Side-chain substitutions in a nanobody against an actinomycete cupin

The target is a cupin domain-containing protein from Actinomycetes: MRIVRSTETRRTATPAAVMTTLASPTLGDAPFPLWRVEAAPGTAGPLHRVDAPQIWTLTAGTVTVEEGAVEGDTVEGGAAETGGEATELAAGDTLVIPAGQDRRFTPGPAGFTAIVAGPAGMRAAVPAAPDQLVDLAWAA

The starting binder is a 116-residue nanobody: QVQLVESGGGLVRTGGSLRLSCAASGSNVIILSAKWYRQAPGLQREWIATIYLEGGIDYASSVEGRFTGSRENEETVYLYLNNLEPEDTAVYYCEVEIFLGTRNYWGQGTQVTVSS

Predicted complex (target, then binder):
């Protein structure tokens, strides 16, 4: 067995959140990545999808998760990107996200912390460019 | 790894128009937001517009109605400068936030000169 000590973890900061790699193929020879997400209050992330399933377990705070907009006629409301369901998650909740599902995370008033897992080699895209796949650096 | 280039500046007469371009290059680069700034000689840099991937555009009051932002694709945005006045003379800069990126990127700027 391998131990990844808390002093060995890898941090990657983005404008939306801080990702801490806890284990991955390059950190502890794990068969799949495990990382922590920490997001500050009030900063909505982008609408995006990942080409693999993910499991998200909240450990602190709250987050609102929006599913991708349904391409329906929004009258003069114009903001078509606001369609789809929105669900609030709290600490202790677990979210299972299928591959290819569009989602947006909006941190609650205290922000949130979550632990995330998924298959190795997962990549993300935005709905406007579904074939333009971007590696998740913290999962490598 | 990511390179950002502003272009499209030049010399125009008062009342003229220009199209500025902000293009990011690199492997699978996606612009989440692009902020346009300008800096005239001896003045502080001024924010003028923000173009969002998800369709919104914010303008500074100094340029609203004359300047129009647009997105060509995920790697390129434009700023259309219309009804230009000598006071619009400046170096125009673009700052971009990249999807899943760890920093924002700036170009070297493009000079706009408006003659009377």

The site consists mostly of target loops. The binder's CDR3 sets Phe99 among target Pro46, His48, Ala124, Ala125, Val126 and Val134, and Leu100 against Val134 and Trp138. From CDR2, Glu54 forms a salt bridge with target Arg104 and a hydrogen bond to the Leu47 backbone, while CDR1 runs beside target Gln132 and Leu133. Numbering is sequential along each chain and follows no antibody scheme.

All structures and effects here come from computational prediction and may not reflect real binding. Each round alters the binder and is compared with the baseline, the best design up to that point.

Round 1. If threonine 102 is changed to proline, the binder is predicted to bind more strongly. This CDR3 position grazes target Thr12 and Ala13 before, and Ala13, Thr14 and Pro15 after, while binder Glu97 loses its packing on Pro15. The contacts offer little explanation, but proline restricts the backbone and may steady the loop. Pro102 enters the baseline.

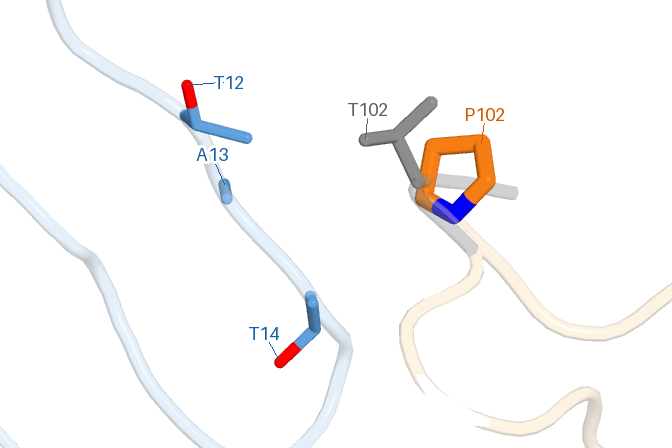
Threonine 102 to proline near target Thr12, Ala13 and Thr14, with the old side chain gray, the new one orange and target residues blue. The close-ups each come from a single predicted structure, whose polar contacts are dashed; the discussion ignores those that don't recur across predictions.

Round 2. With asparagine 28 to serine and valine 29 to phenylalanine, the binder appears in the model to bind less tightly. Asn28 hydrogen-bonds to the backbone of target Leu133, and the Val29 backbone to Gln132; their replacements only brush Gln132. Serine may be too short, or the bulky ring may displace CDR1. The baseline stands.

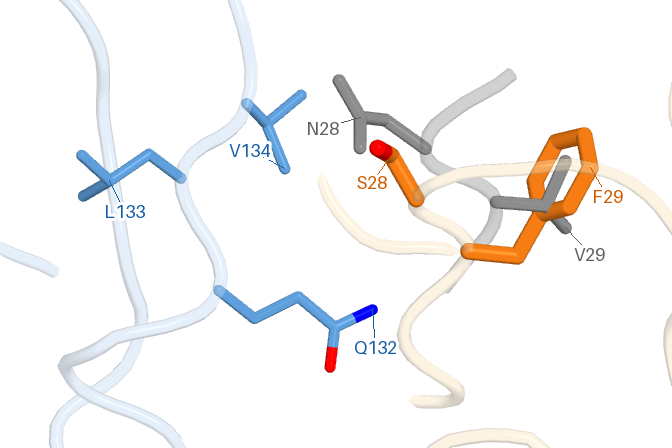
Asparagine 28 to serine and valine 29 to phenylalanine beside target Gln132, Leu133 and Val134.

Round 3. Swapped into the baseline, glutamate 54 to valine, leucine 100 to phenylalanine and glycine 101 to leucine greatly impair predicted binding. The model finds no dependable placement for this variant. Valine cannot reproduce the salt bridge to target Arg104, and the larger CDR3 residues may crowd the surface around Val134 and Trp138. None is kept.

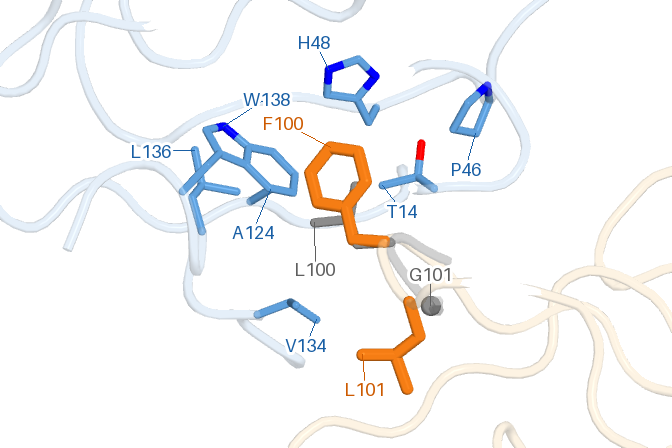
Leucine 100 to phenylalanine and glycine 101 to leucine, with target Thr14, Val134 and Trp138.

Round 4. For the variant with leucine 32 to tyrosine, leucine 53 to isoleucine and aspartate 58 to glutamate, we would expect stronger binding than the baseline's. Tyr32 in CDR1 keeps leucine's packing on target Pro46, reaches Val126, and hydrogen-bonds to Arg104 and the Leu47 backbone, although binder Ile30 loses Val126. Position 53 still packs on Val126 and Ala128, and position 58 has no lasting contact either way. A ring bearing a hydroxyl suits this mixed surface, but its contribution is not isolated. All three carry forward.

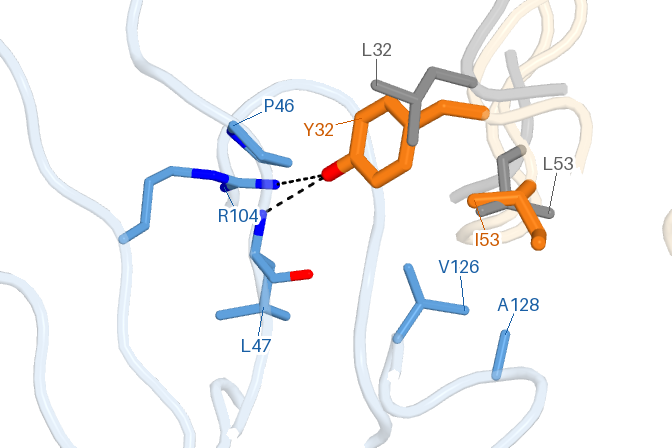
Leucine 32 to tyrosine and leucine 53 to isoleucine, with target Pro46, Leu47, Arg104, Val126 and Ala128.

Round 5. The glycine 101 to serine variant is compared with the baseline, and its predicted binding is judged far worse. Both residues skim target Ala13, Thr14 and Pro15, and binder Glu97 even regains its packing on Pro15, so the contacts do not explain the loss. Glycine may permit a backbone shape that this version of CDR3 needs. The baseline retains Gly101.

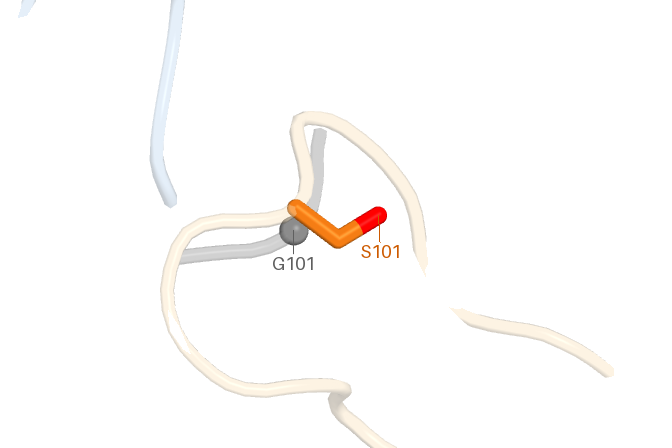
Glycine 101 to serine, with no target residue near enough to be drawn.

Round 6. Put simply, tyrosine 32 to phenylalanine with leucine 100 to proline is predicted to make the binder stick much less tightly. No reliable complex emerges. Phenylalanine lacks the hydroxyl available for bonding to target Leu47 and Arg104, while proline constrains the backbone and has less reach toward Val134 and Trp138. Either could be responsible, and both are dropped.

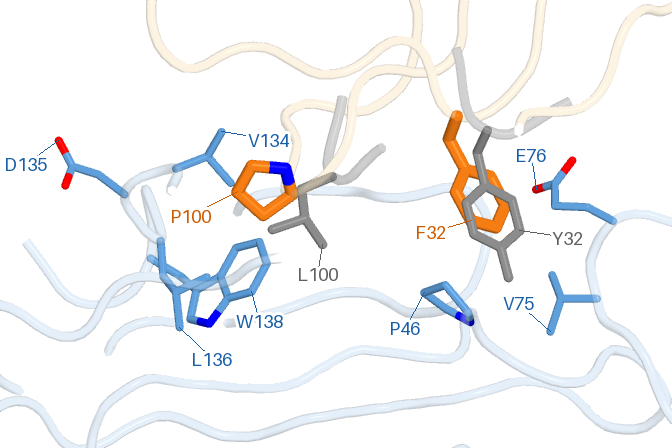
Leucine 100 to proline and tyrosine 32 to phenylalanine, with target Pro46, Val134 and Trp138.

Round 7. If glycine 56 is changed to serine and phenylalanine 99 to tyrosine, binding is expected to be far weaker. The variant's position on the target is uncertain. Gly56 in CDR2 only grazes target Val75, whereas Phe99 fills a largely nonpolar pocket where an added hydroxyl might lack room or a partner. Losing glycine's flexibility could also matter. The baseline is unchanged.

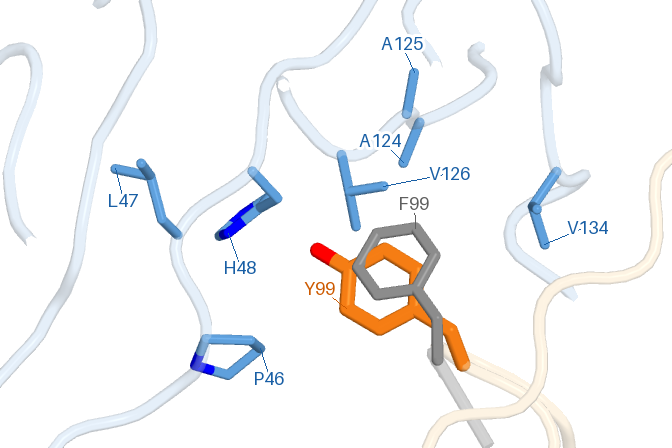
Phenylalanine 99 to tyrosine among target Pro46, His48, Ala124, Val126 and Val134.

Round 8. With glycine 101 to serine and arginine 103 to glycine, the binder appears in the model to bind more tightly. Ser101 makes the same light contacts as glycine, and position 103 trades a faint touch on target Pro15 for one on Ala13. The whole binder shifts: Asn28 gains packing on target Leu133 and Ile30 on Val126 and Val134, while Tyr32 loses Val126 and both hydrogen bonds. Only Gly103 separates this variant from that of round 5, so it accounts for the reversal, perhaps by restoring flexibility to CDR3. Whether Ser101 itself helps is unknown. Both join the baseline.

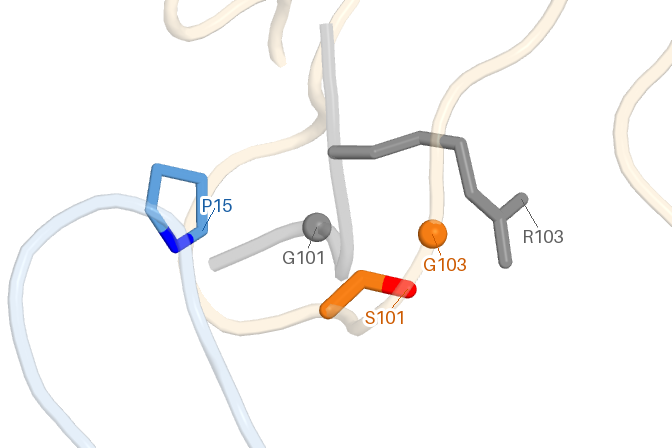
Glycine 101 to serine and arginine 103 to glycine near target Pro15.

Round 9. Introduced into the baseline, asparagine 28 to methionine, tyrosine 32 to arginine and proline 102 to asparagine sharply impair predicted binding. No trustworthy arrangement is found. Methionine lacks the amide suited to the target's Leu133 backbone, arginine replaces a ring now packed on Pro15 and Pro46, and asparagine removes the proline resting on Thr12. Their effects cannot be separated, and all are discarded.

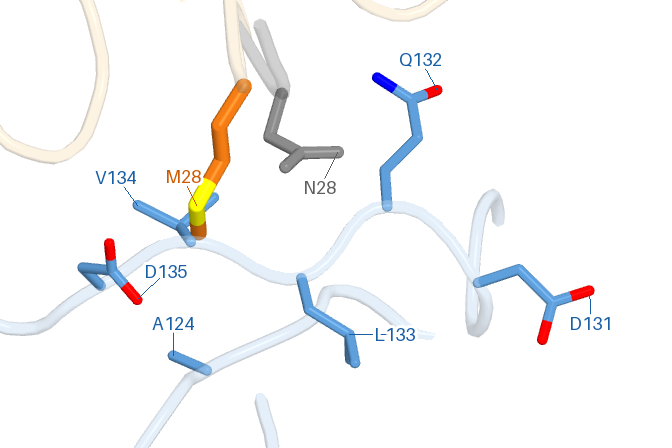
Asparagine 28 to methionine, overlaid on the baseline's pose, with target Gln132, Leu133 and Val134.

Round 10. For isoleucine 98 to leucine, leucine 100 to valine and serine 101 to proline, we would expect binding far weaker than the baseline's. The model cannot place the variant with confidence. Ile98 and Ser101 contact the target only lightly, but proline could distort their loop, and the shorter valine may fall short of target Val134 and Trp138. The baseline holds.

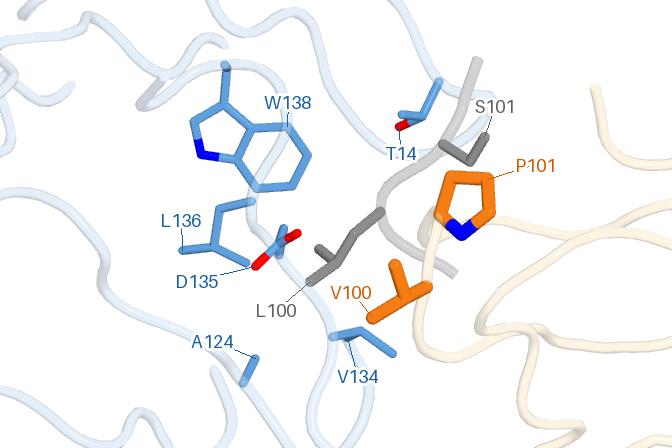
Leucine 100 to valine and serine 101 to proline, with target Thr14, Val134 and Trp138.

Round 11. The variant with asparagine 28 to histidine and glutamate 54 to methionine is assessed, and its predicted binding is judged much worse. It has no well-defined bound position. Methionine could plausibly mimic Glu54's packing on target Pro46, but has no carboxylate for Arg104 or the Leu47 backbone. Histidine may also fit poorly where Asn28 meets Leu133. Neither is adopted.

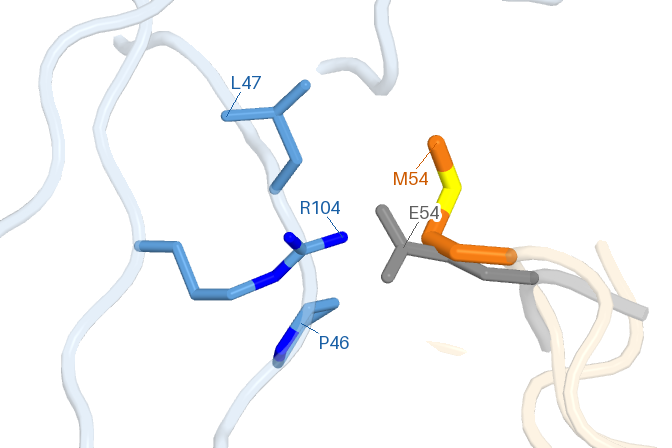
Glutamate 54 to methionine beside target Pro46, Leu47 and Arg104.

Round 12. In short, tyrosine 32 to leucine, isoleucine 53 to leucine and glycine 103 to arginine are predicted to make the binder stick far less tightly. No convincing complex forms in the model. These reversions alter two residues packed on target Pro46 and recreate the Ser101 and Arg103 pairing of round 5, which may again be the trouble. The baseline stays.

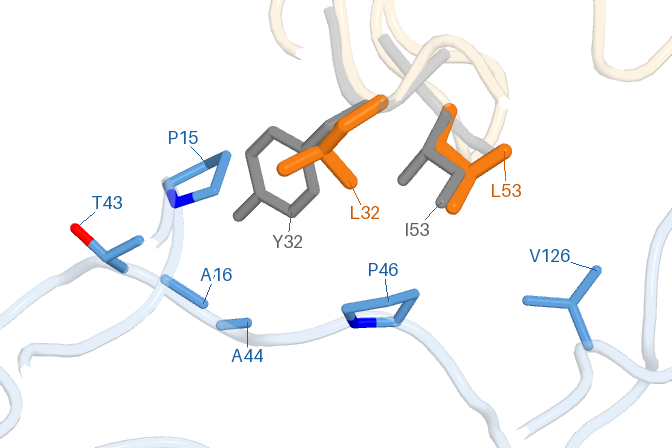
Tyrosine 32 to leucine and isoleucine 53 to leucine, overlaid on the baseline's pose, with target Pro15, Pro46 and Val126.

Round 13. If tyrosine 32 becomes histidine, glutamate 54 threonine and phenylalanine 99 leucine, the binder is expected to bind much less strongly. Its placement is unresolved. All three original residues pack on target Pro46, and each replacement is smaller, so that cluster may loosen. Threonine also lacks the charge to pair with Arg104. The variant is set aside.

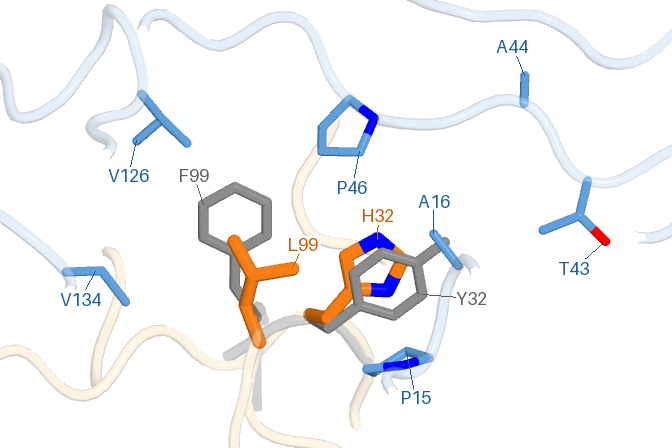
Tyrosine 32 to histidine and phenylalanine 99 to leucine, overlaid on the baseline's pose, with target Pro15, Pro46 and Val126.

Round 14. With tyrosine 32 to phenylalanine, glutamate 97 to isoleucine and phenylalanine 99 to isoleucine, modelled binding appears far weaker. No pose is credible enough to interpret. In the baseline, Tyr32 and Glu97 both lean on target Pro15, and Phe99 lies against Pro46, His48 and Val126, where a branched chain may be a poor stand-in for a flat ring. Nothing carries forward.

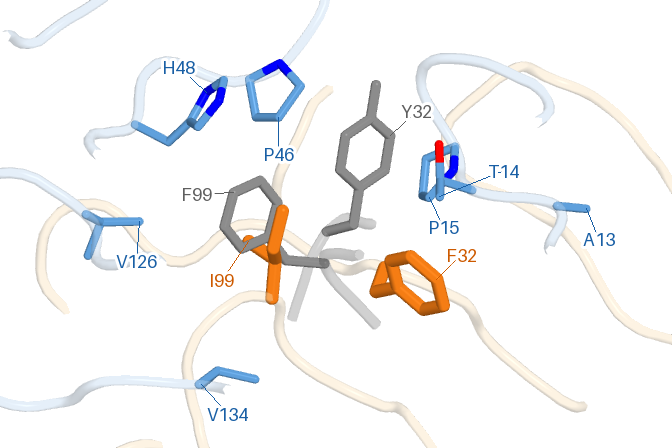
Tyrosine 32 to phenylalanine and phenylalanine 99 to isoleucine, with target Pro15, Pro46, His48 and Val126.

Round 15. Placed in the baseline, leucine 100 to isoleucine and serine 101 to isoleucine severely impair predicted binding. Ile100 still packs on target Val134 and Trp138, Ile101 just brushes Pro15, and binder Phe99 gains Ala124, Ala125 and Val134. In CDR1, however, Asn28 loses its packing on Leu133, and Ile30 loses Val126 and Val134. Adjacent beta-branched residues may reshape CDR3 at CDR1's expense. The baseline is retained.

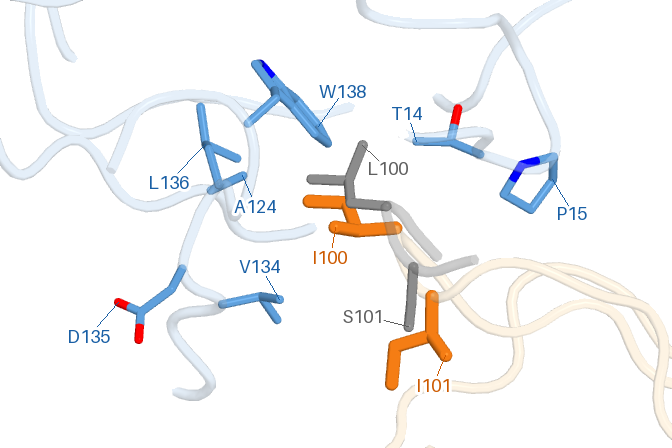
Leucine 100 to isoleucine and serine 101 to isoleucine, with target Pro15, Val134 and Trp138.

Round 16. For asparagine 28 to valine, tyrosine 32 to leucine and glycine 103 to tryptophan, we would expect binding well below the baseline's. Val28 packs on target Gln132 and Val134 but forfeits the Leu133 hydrogen bond. Leu32 keeps Pro46 without Pro15, and Trp103 finds no stable contact. Binder Val29 loses its bond to Gln132, and Ile53 and Glu54 leave Pro46. New packing by Ile53 on Ala128 and Phe99 on Ala124 and Ala125 apparently cannot compensate. The substitutions are not kept.

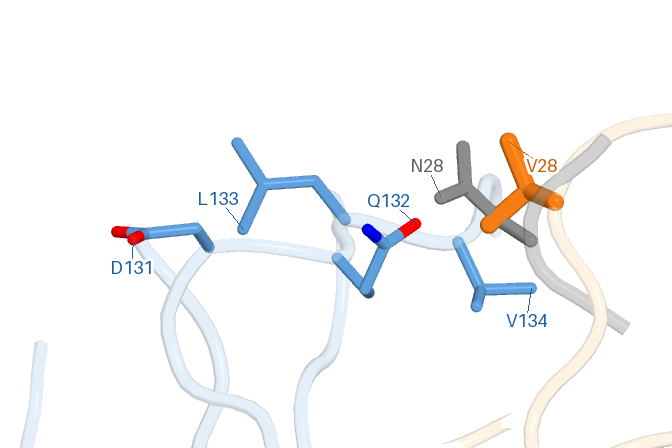
Asparagine 28 to valine beside target Asp131, Gln132, Leu133 and Val134.

The best design is that of round 8, carrying Tyr32, Ile53, Glu58, Ser101, Pro102 and Gly103. Its interface is modelled with confidence, and its predicted binding is far better than the starting nanobody's.

Its sequence is: QVQLVESGGGLVRTGGSLRLSCAASGSNVIIYSAKWYRQAPGLQREWIATIYIEGGIEYASSVEGRFTGSRENEETVYLYLNNLEPEDTAVYYCEVEIFLSPGNYWGQGTQVTVSS

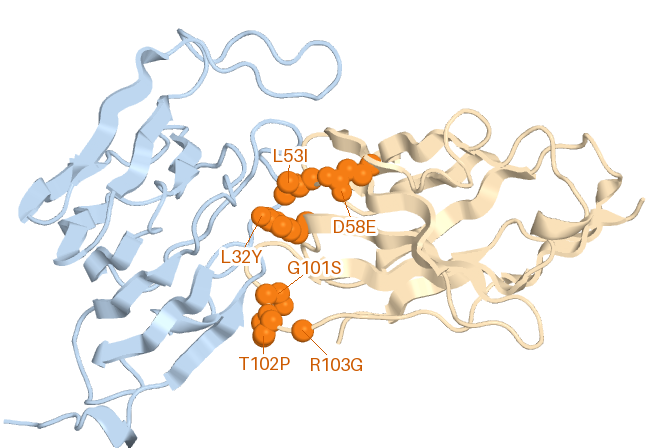
The final complex, with the target pale blue, the binder pale orange and side chains that differ from the start as orange spheres.

The predictions favor a nonpolar center held between polar anchors. At the center, binder Phe99 supplies a ring for target Pro46, His48 and Val126, Leu100 an aliphatic chain for Val134 and Trp138, and Ile30 another for Val126 and Val134. Tyr32 covers Pro15 and Pro46, with Ile53 also on Pro46. On one flank, the binder's Glu54 offers a carboxylate to target Arg104 and the Leu47 backbone. On the other, its Asn28 amide bonds to the Leu133 backbone, while its Val29 backbone and framework Glu75 bond to Gln132.

The predictions also favor proline at binder position 102 and, when serine occupies 101, glycine at 103. They argue against pairing Ser101 with Arg103, enlarging position 101 further, trading the polar anchors for hydrophobic residues, or replacing Tyr32, Phe99 or Leu100 even with close relatives. Apart from the serine pairing, these cautions rest on combined substitutions, so they mark sensitive regions without fixing the cost of any one change.